The target is an isomerase from Streptomyces, possibly just one domain of the protein.

Target sequence: MPLITVDHSAGLDERLDHDGLAGAVHQACVDKVAARIPACKTTFRSAGENVVGDGAEPVQVLHVEIALLAGRTEEAKAALAETVLGLLPAHIQDPAGVHLSVEVRDLDPAYRSAIA

The starting design is a 68-residue helical minibinder: SNEQEAALDLLERMLRALQRRPEIELGQRAIAIIFELKISLEETGDKEKMRRLERIMDKIMEIVDDNF

Backbone model:
């Protein structure tokens, strides 16, 4: 870990710099929460459908979740979320009007992982 | 301070235990001590203890990342 998920509107499929976005998020995890690059994993999920508000306008959405082992301070997690939120527009073509959000959360102690 | 030194000594013992048997709850406790100690050392400005913490932290995080 960190385990990073980028959930986004399908309208962003051809507008994302996937490698650049993942690289920037991984570096932010190193800088803010003592992660190591080889342990950072980013998965992109393109939503088939999304509805924002009353659904009258096509609004693009991108949400980043960063899951960590517990123990970091609330200040460190907030700094990570703010840093990641600020870097997202640089990795989206024509980012104006895209709804962006970031959440940092703690993994349950029962979490396990392995390399097969 | 004596509290900072004791925390560094505890982290070293936790590192030795993790090296023998990686365990996720012990890793989480070590991370918590690391981040609390970082705040304390930043407040007192003790660069020598901060460098010691950073070396211990690097080793602990390597074990955690390799196993969890």
């Amino acid at each position: 870990m960190p385990l990073i998920t980028v959930d986004h509107s399908a309208g962003l499929d051809e507008r994302l710099d996937h490698d650049g976005l993942a690289g920037a998020v991984h570096q932010a995890c190193v800088d803010k929460v003592a992660a190591r690059i080889p342990a950072c994993k980013t998965t992109f999920r393109s939503a088939g459908e999304n509805v924002v508000g009353d659904g009258a306008e096509p609004v693009q959405v991108l949400h980043v979740e960063i899951a960590l082992l517990a123990g970091r301070t609330e200040e460190a997690k907030a700094a990570l979320a703010e840093t990641v939120l600020g870097l997202l527009p640089a990795h989206i073509q024509d980012p104006a009007g895209v709804h962006l959000s970031v959440e940092v959360r703690d993994l349950d102690p029962a979490y396990r992982s392995a390399i097969a | 301070s004596n509290e900072q030194e004791a925390a560094l000594d505890l982290l070293e013992r936790m590192l030795r235990a993790l090296q023998r048997r990686p365990e996720i709850e012990l890793g989480q406790r070590a991370i918590a001590i690391i981040f609390e100690l970082k705040i304390s050392l930043e407040e007192t400005g003790d660069k020598e203890k901060m460098r010691r913490l950073e070396r211990i932290m690097d080793k602990i995080m390597e074990i955690v990342d390799d196993n969890f």

The site lies largely on the target's loops. It includes the stretch from L69 to T73, a patch around A34 and the positively charged R36, and a segment from P109 to S113, with V33, A39 and A76 contributed by helices. The binder faces it with I24, Q28, I31, A32 and F35 on helix 2, M57, E62 and D65 on helix 3, and its terminal F68.

Every structure and binding effect described here is computed, not measured. Each trial makes one or two substitutions in the baseline, meaning the best design so far, and is compared with it.

## Trial 1: V64W

Q: What happens to binding if we go with V64W, on helix 3?

A: It is predicted to weaken. The binder's V64 only grazes target M1 and L69, and with tryptophan there the binder cannot be placed reliably. A light contact need not mean spare room, and the large indole ring may not fit. Valine stays.

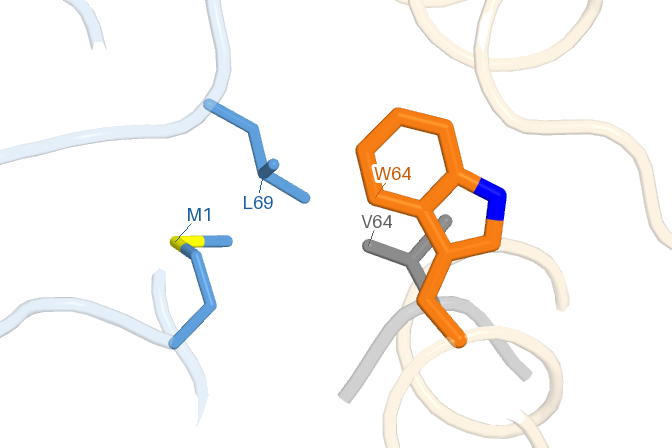
V64W is shown with the old side chain in gray, the new one in orange, and target M1 and L69 in blue. These views use one predicted model apiece and draw its polar contacts as dashes; the text follows the consensus of the predictions, so the two can differ.

## Trial 2: I31L

Q: Is binding lower or higher after I31L, on helix 2?

A: Lower, by prediction. The binder's I31 rests against target G71 and R72, while the leucine variant has no dependable binding arrangement. These side chains match in size but branch at different carbons, so shape probably matters here. Isoleucine stays.

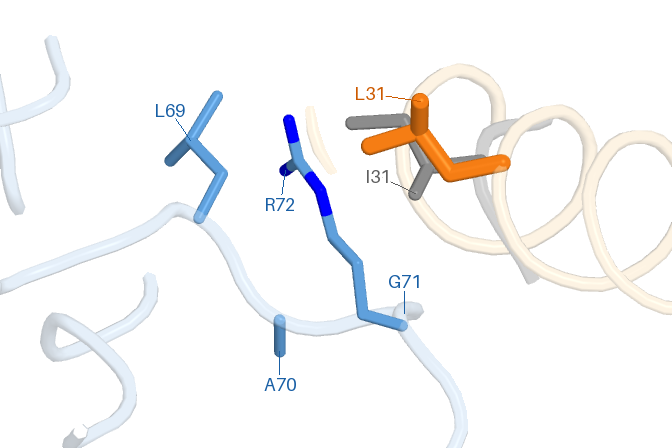
I31L is shown beside target L69, A70, G71 and R72.

## Trial 3: G27A and Q28I

Q: How would you describe the impact of G27A with Q28I, both on helix 2?

A: Positive for predicted binding, and the pair enters the baseline. The binder's I28 keeps glutamine's contacts with target L69 and A70 and adds P109, a nonpolar patch that plausibly suits isoleucine. Position 27 makes no lasting contact either way, though alanine generally steadies a helix better than glycine. Farther off, binder F68 gains packing against target R112 and a backbone-to-backbone hydrogen bond with S113. Neither substitution can take the credit alone.

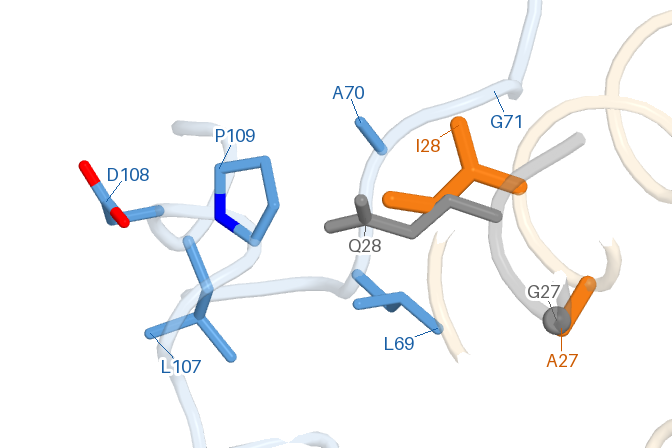
G27A and Q28I are shown with target residues including L69, A70 and P109.

## Trial 4: A32S

Q: How's binding affected by A32S, on helix 2?

A: Positively, in the prediction, so S32 joins the baseline. Alanine sits against target G71, whereas serine only brushes it. A small polar side chain may be comfortable beside a loop backbone, but the contacts do not explain the gain.

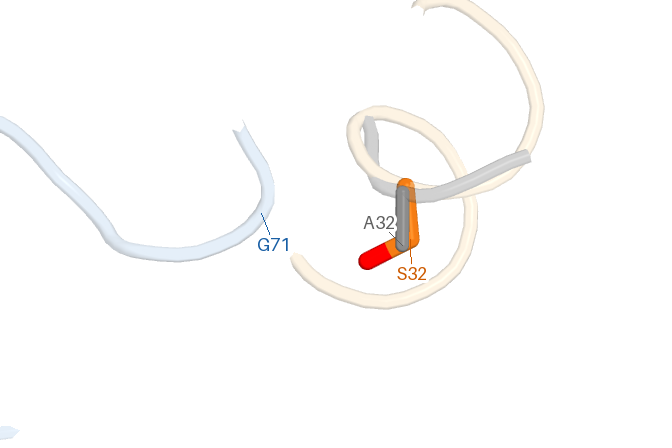
A32S is shown next to target G71.

## Trial 5: F35Y and I39L

Q: What happens if we make F35Y and I39L together, farther along helix 2?

A: Nothing really; predicted binding is roughly unchanged. The binder's F35 lies against target V33, A34, R72 and A76. Tyrosine keeps R72 and A76 but trades V33 and A34 for T73. Either residue at binder position 39 skims target T73 and E75, and binder M61 picks up target M1. Gains and losses may cancel, and neither substitution is kept.

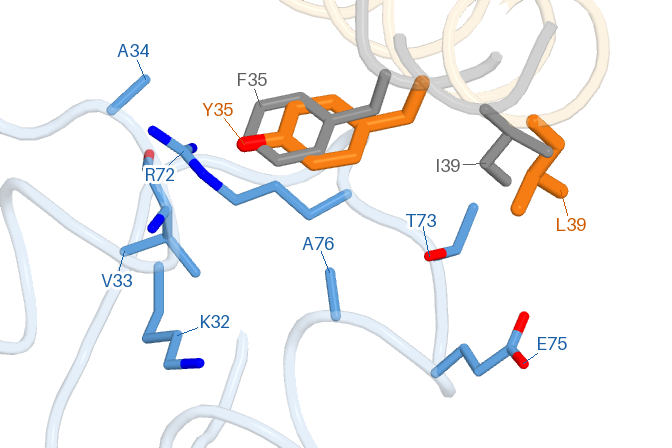
F35Y and I39L are shown with target residues including V33, A34, R72, T73, E75 and A76.

## Trial 6: E43K

Q: Is binding lower or higher after E43K, on helix 2?

A: Neither; it is computed to be essentially the same. Neither glutamate nor lysine holds a consistent contact with the target, which probably explains why reversing the charge matters so little. The baseline keeps E43.

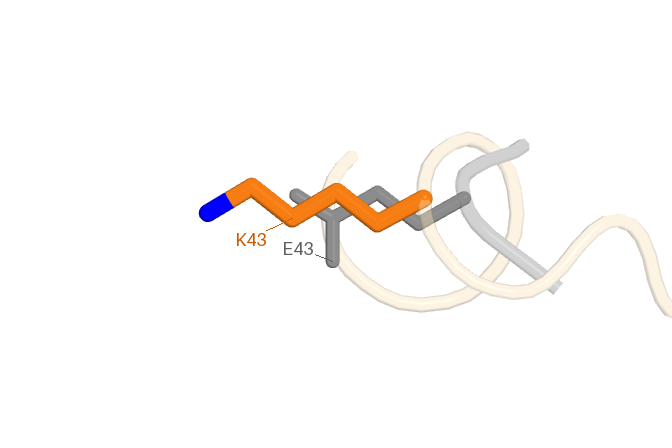
E43K is shown with no target residue near enough to draw.

## Trial 7: D65Y

Q: How would you describe the impact of D65Y, on helix 3?

A: Strongly negative for predicted binding. The binder's D65 forms a salt bridge with target R36 and sits against A39, but the tyrosine variant has no trustworthy placement. Replacing a short, negative side chain with a bulky, neutral one likely costs the charge pairing and may crowd the site. Aspartate stays.

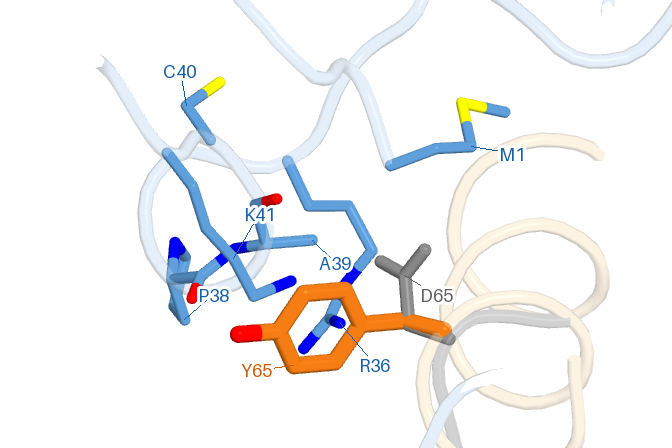
D65Y is overlaid on the baseline's pose, near target residues including R36, P38 and A39.

## Trial 8: M57Y

Q: How's binding affected by M57Y, on helix 3?

A: Negatively, as modelled, so the baseline is unchanged. Like methionine, tyrosine contacts target A34, and it adds hydrogen bonds to that residue's backbone and to target R72. However, binder E62 loses its packing with target R36, and binder D65 loses target A39. The ring may shift helix 3, costing more than the new bonds return.

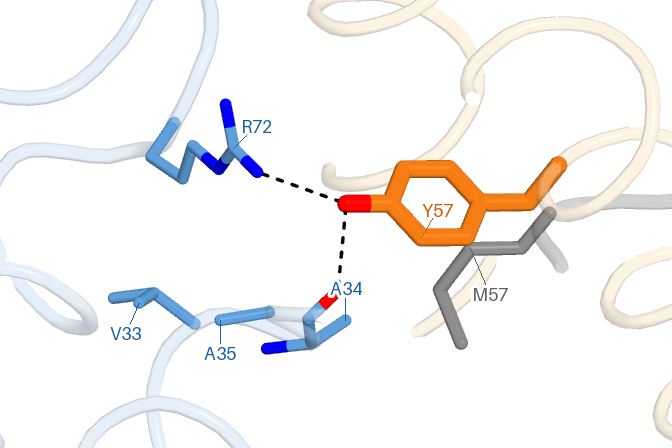
M57Y is shown with target V33, A34, A35 and R72.

## Trial 9: I31F and F68S

Q: What happens to binding with I31F on helix 2 and F68S at the binder's end?

A: It is predicted to get much weaker, and both are dropped. In the baseline, I31 meets target G71 and R72, and F68 has backbone hydrogen bonding with target S113. The variant's position on the target is uncertain. An aromatic ring at 31 may be too bulky against the loop, but this trial cannot separate the substitutions.

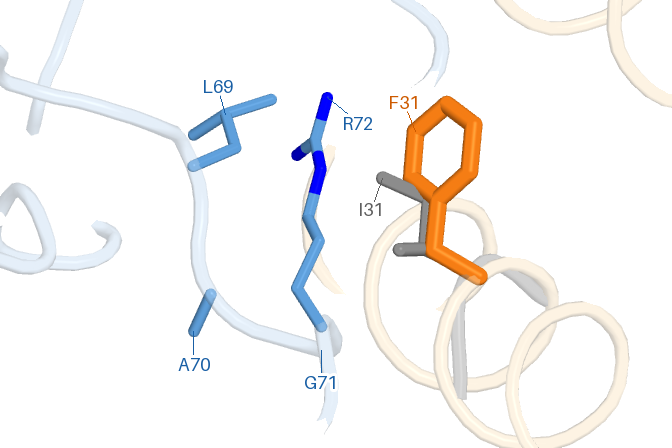
I31F is overlaid on the baseline's pose, beside target L69, A70, G71 and R72.

## Trial 10: I28L and M57Y

Q: Is binding lower or higher after I28L on helix 2 with M57Y on helix 3?

A: Far lower, by prediction, so neither is kept. The baseline sets I28 against target A70 and P109, and M57 against target A34, while the variant yields no reliable complex. M57Y alone does less harm to this same baseline, which suggests that leucine's different branching at 28 adds a cost, at least in this combination.

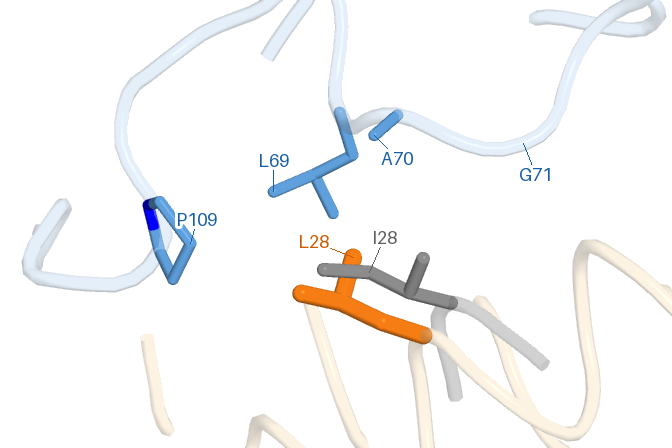
I28L is shown with target L69, A70, G71 and P109.

## Trial 11: E36D

Q: How would you describe the impact of E36D, on helix 2?

A: Negligible, going by the prediction. Both glutamate and the shorter aspartate make only glancing contact with target T73. Keeping the charge at such a peripheral position probably changes little for the target. E36 remains.

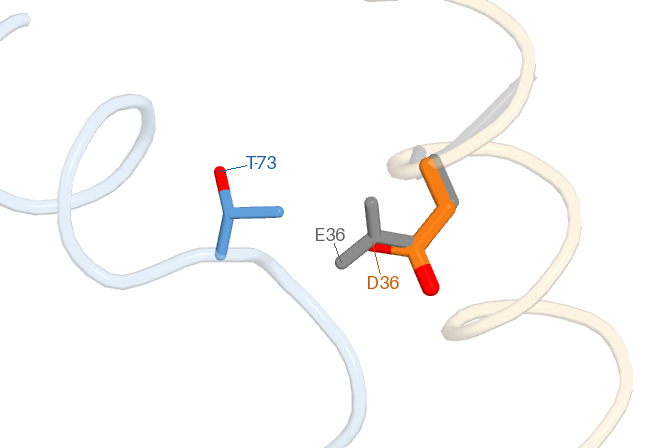
E36D is shown next to target T73.

## Trial 12: M57Q

Q: How's binding affected by M57Q, on helix 3?

A: Positively, as computed, and Q57 enters the baseline. Glutamine lies against target A34 just as methionine does, so the contacts alone do not explain the gain. One possibility is that a slender, flexible, polar side chain suits this loop better than either greasy methionine or bulky tyrosine.

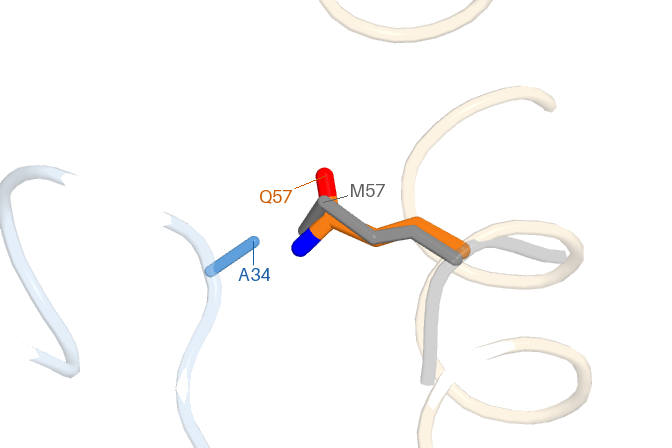
M57Q is shown next to target A34.

## Trial 13: I28A and F35A

Q: What happens to binding if we go with I28A and F35A, both on helix 2?

A: It is predicted to fall sharply, and both are discarded. The binder's I28 covers target A70 and P109, and its F35 covers target V33, A34, R72 and A76. With alanines, no convincing bound arrangement emerges. Losing so much nonpolar surface is the likely cause, though each position's share is unknown.

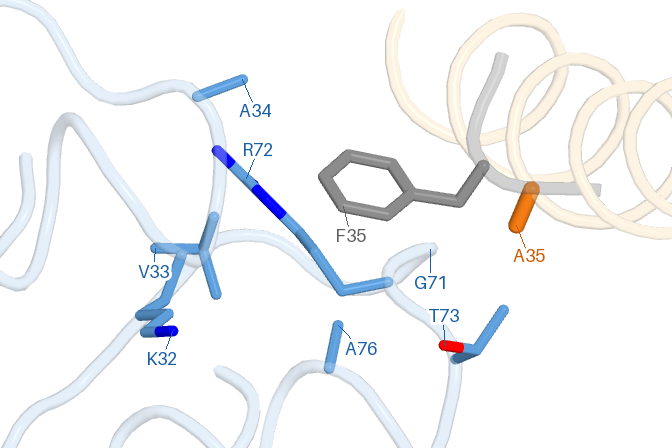
F35A is shown with target residues including V33, A34, R72 and A76.

## Trial 14: I24Y

Q: Is binding lower or higher after I24Y, on helix 2?

A: Lower, as modelled. Tyrosine retains isoleucine's contacts with target L69 and P109, but binder I28, a helical turn away, loses its own contact with P109. The larger ring may displace its neighbor from their shared patch. I24 stays.

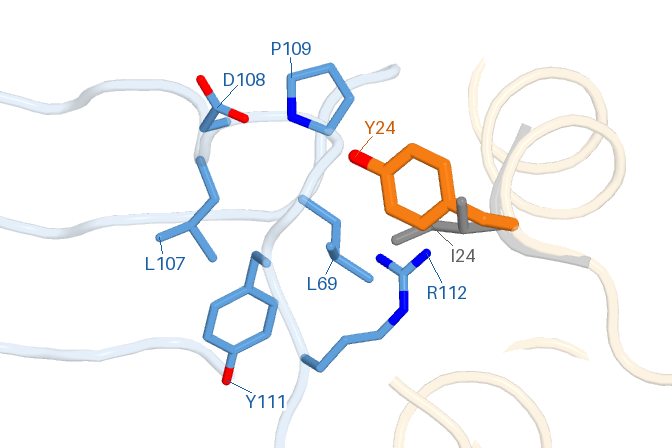
I24Y is shown with target residues including L69, P109 and Y111.

## Trial 15: E62M and D65E

Q: How would you describe the impact of E62M with D65E, both on helix 3?

A: Strongly negative in the prediction, so neither is kept. Binder position 62 still touches target R36, while E65 preserves the salt bridge to R36 and the contact with target A39, even adding packing against R36. These contacts do not account for so large a loss. Removing a negative charge near the arginine could matter, as could lengthening the side chain that pairs with it.

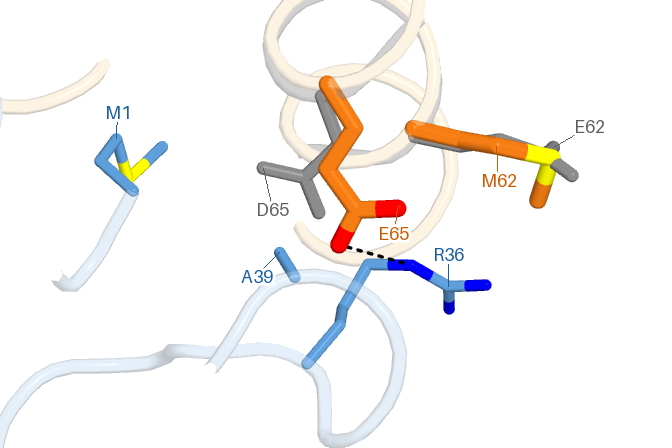
E62M and D65E are shown with target M1, R36 and A39.

## Trial 16: I31V and E36I

Q: How's binding affected by I31V with E36I, both on helix 2?

A: Negatively, by prediction, and the baseline stands. The binder's V31 still meets target G71 and R72, position 36 still grazes target T73, and binder V64 gains contact with target L69. The smaller valine may fill its space less well, or isoleucine may be poorly suited to the interface's edge, but the contacts do not settle it.

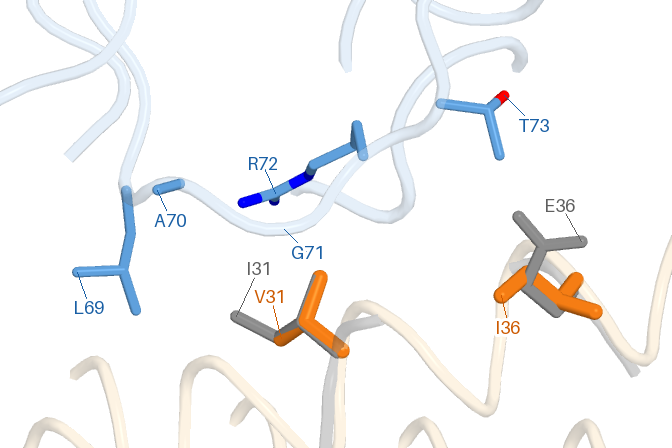
I31V and E36I are shown along target L69 to T73.

## Trial 17: I31L

Q: What happens to binding if we make I31L on helix 2 of the present baseline?

A: It is predicted to weaken, as in trial 2. This time the contacts offer a clue: isoleucine reaches target G71 and R72, but leucine keeps only G71. That supports the idea that isoleucine's branching fits this loop better, and I31 stays.

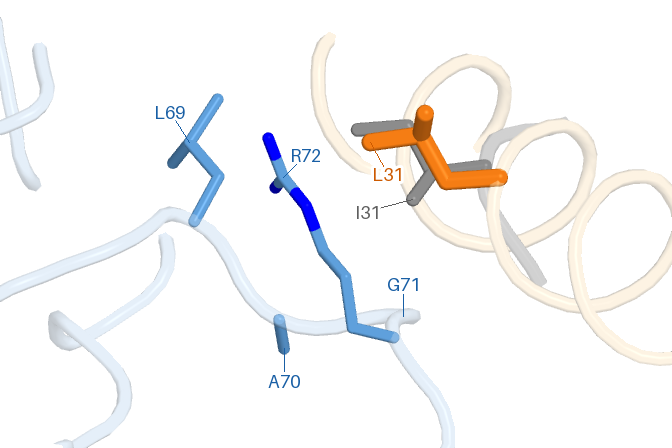
I31L is shown with target L69, A70, G71 and R72.

## Trial 18: M61W

Q: Is binding lower or higher after M61W, on helix 3?

A: Much lower, as computed, so methionine stays. The binder's M61 leans on target R36. Tryptophan keeps that contact, reaches target A34 and R72, and hydrogen bonds to the A34 backbone, but binder E62 loses its contact with R36. As with M57Y, a large ring may gain contacts for itself while disturbing the fit around the target's arginine.

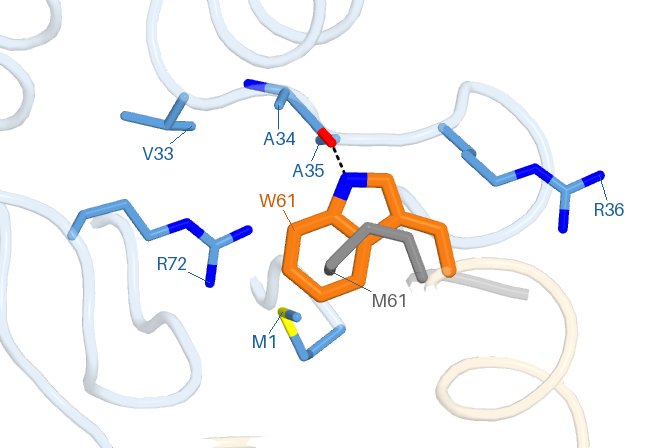
M61W is shown with target residues including A34, R36 and R72.

## Trial 19: F68V

Q: How would you describe the impact of F68V, in the binder's terminal loop?

A: Negligible for predicted binding, and F68 remains. Valine gives up the packing against target R112 and the backbone-to-backbone bond with S113, though some backbone hydrogen bonding to S113 survives. Meanwhile, binder I24 gains target Y111 and binder I31 gains target L69, which may compensate. The aromatic ring appears dispensable here.

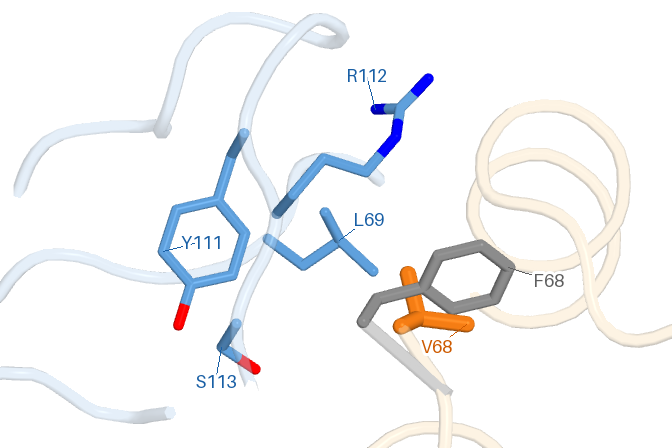
F68V is shown with target L69, Y111, R112 and S113.

## The design and the target's preferences

The best design overall carries G27A, Q28I, A32S and M57Q. It is predicted to bind far better than the start, and its interface is modelled with confidence.

Final sequence: SNEQEAALDLLERMLRALQRRPEIELAIRAISIIFELKISLEETGDKEKMRRLERIQDKIMEIVDDNF

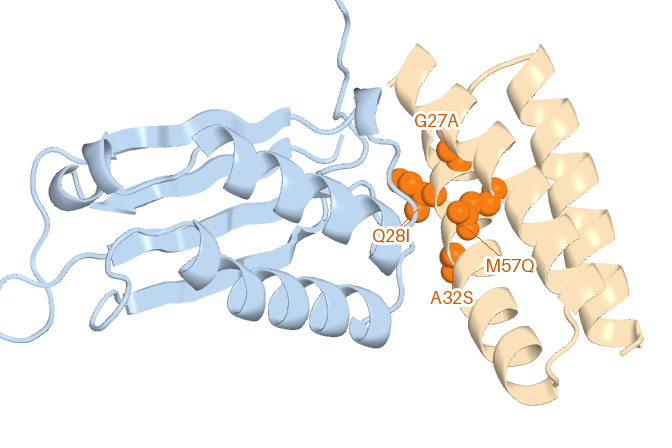
The final complex is shown with the target in pale blue, the binder in pale orange, and the side chains that differ from the start as orange spheres.

On binder helix 2, the predictions favor a closely fitted nonpolar ridge: I24 against target L69 and P109, I28 against target A70 and P109, and I31 against target G71 and R72. An aromatic ring at 35 extends it toward target V33, A34, R72 and A76, with tyrosine tolerated alongside I39L. Beside the ridge, serine is preferred to alanine at 32, and alanine at 27 is favored in combination with I28.

On binder helix 3, they favor glutamine at 57 beside target A34, and flexible M61 with acidic E62 and D65 around target R36, where D65 supplies the salt bridge. The binder's last residue adds backbone hydrogen bonding with target S113 and can be phenylalanine or valine. E36D and E43K make little difference, suggesting some freedom at the margins.

The predictions argue against large aromatic residues at binder positions 24, 57, 61, 64 and 65, against leucine at 31, against trimming 28 and 35 to alanine together, and against replacing the acidic pair with M62 and E65. Above all, they favor side chains that fit without displacing their neighbors, especially around the target's R36 and P109.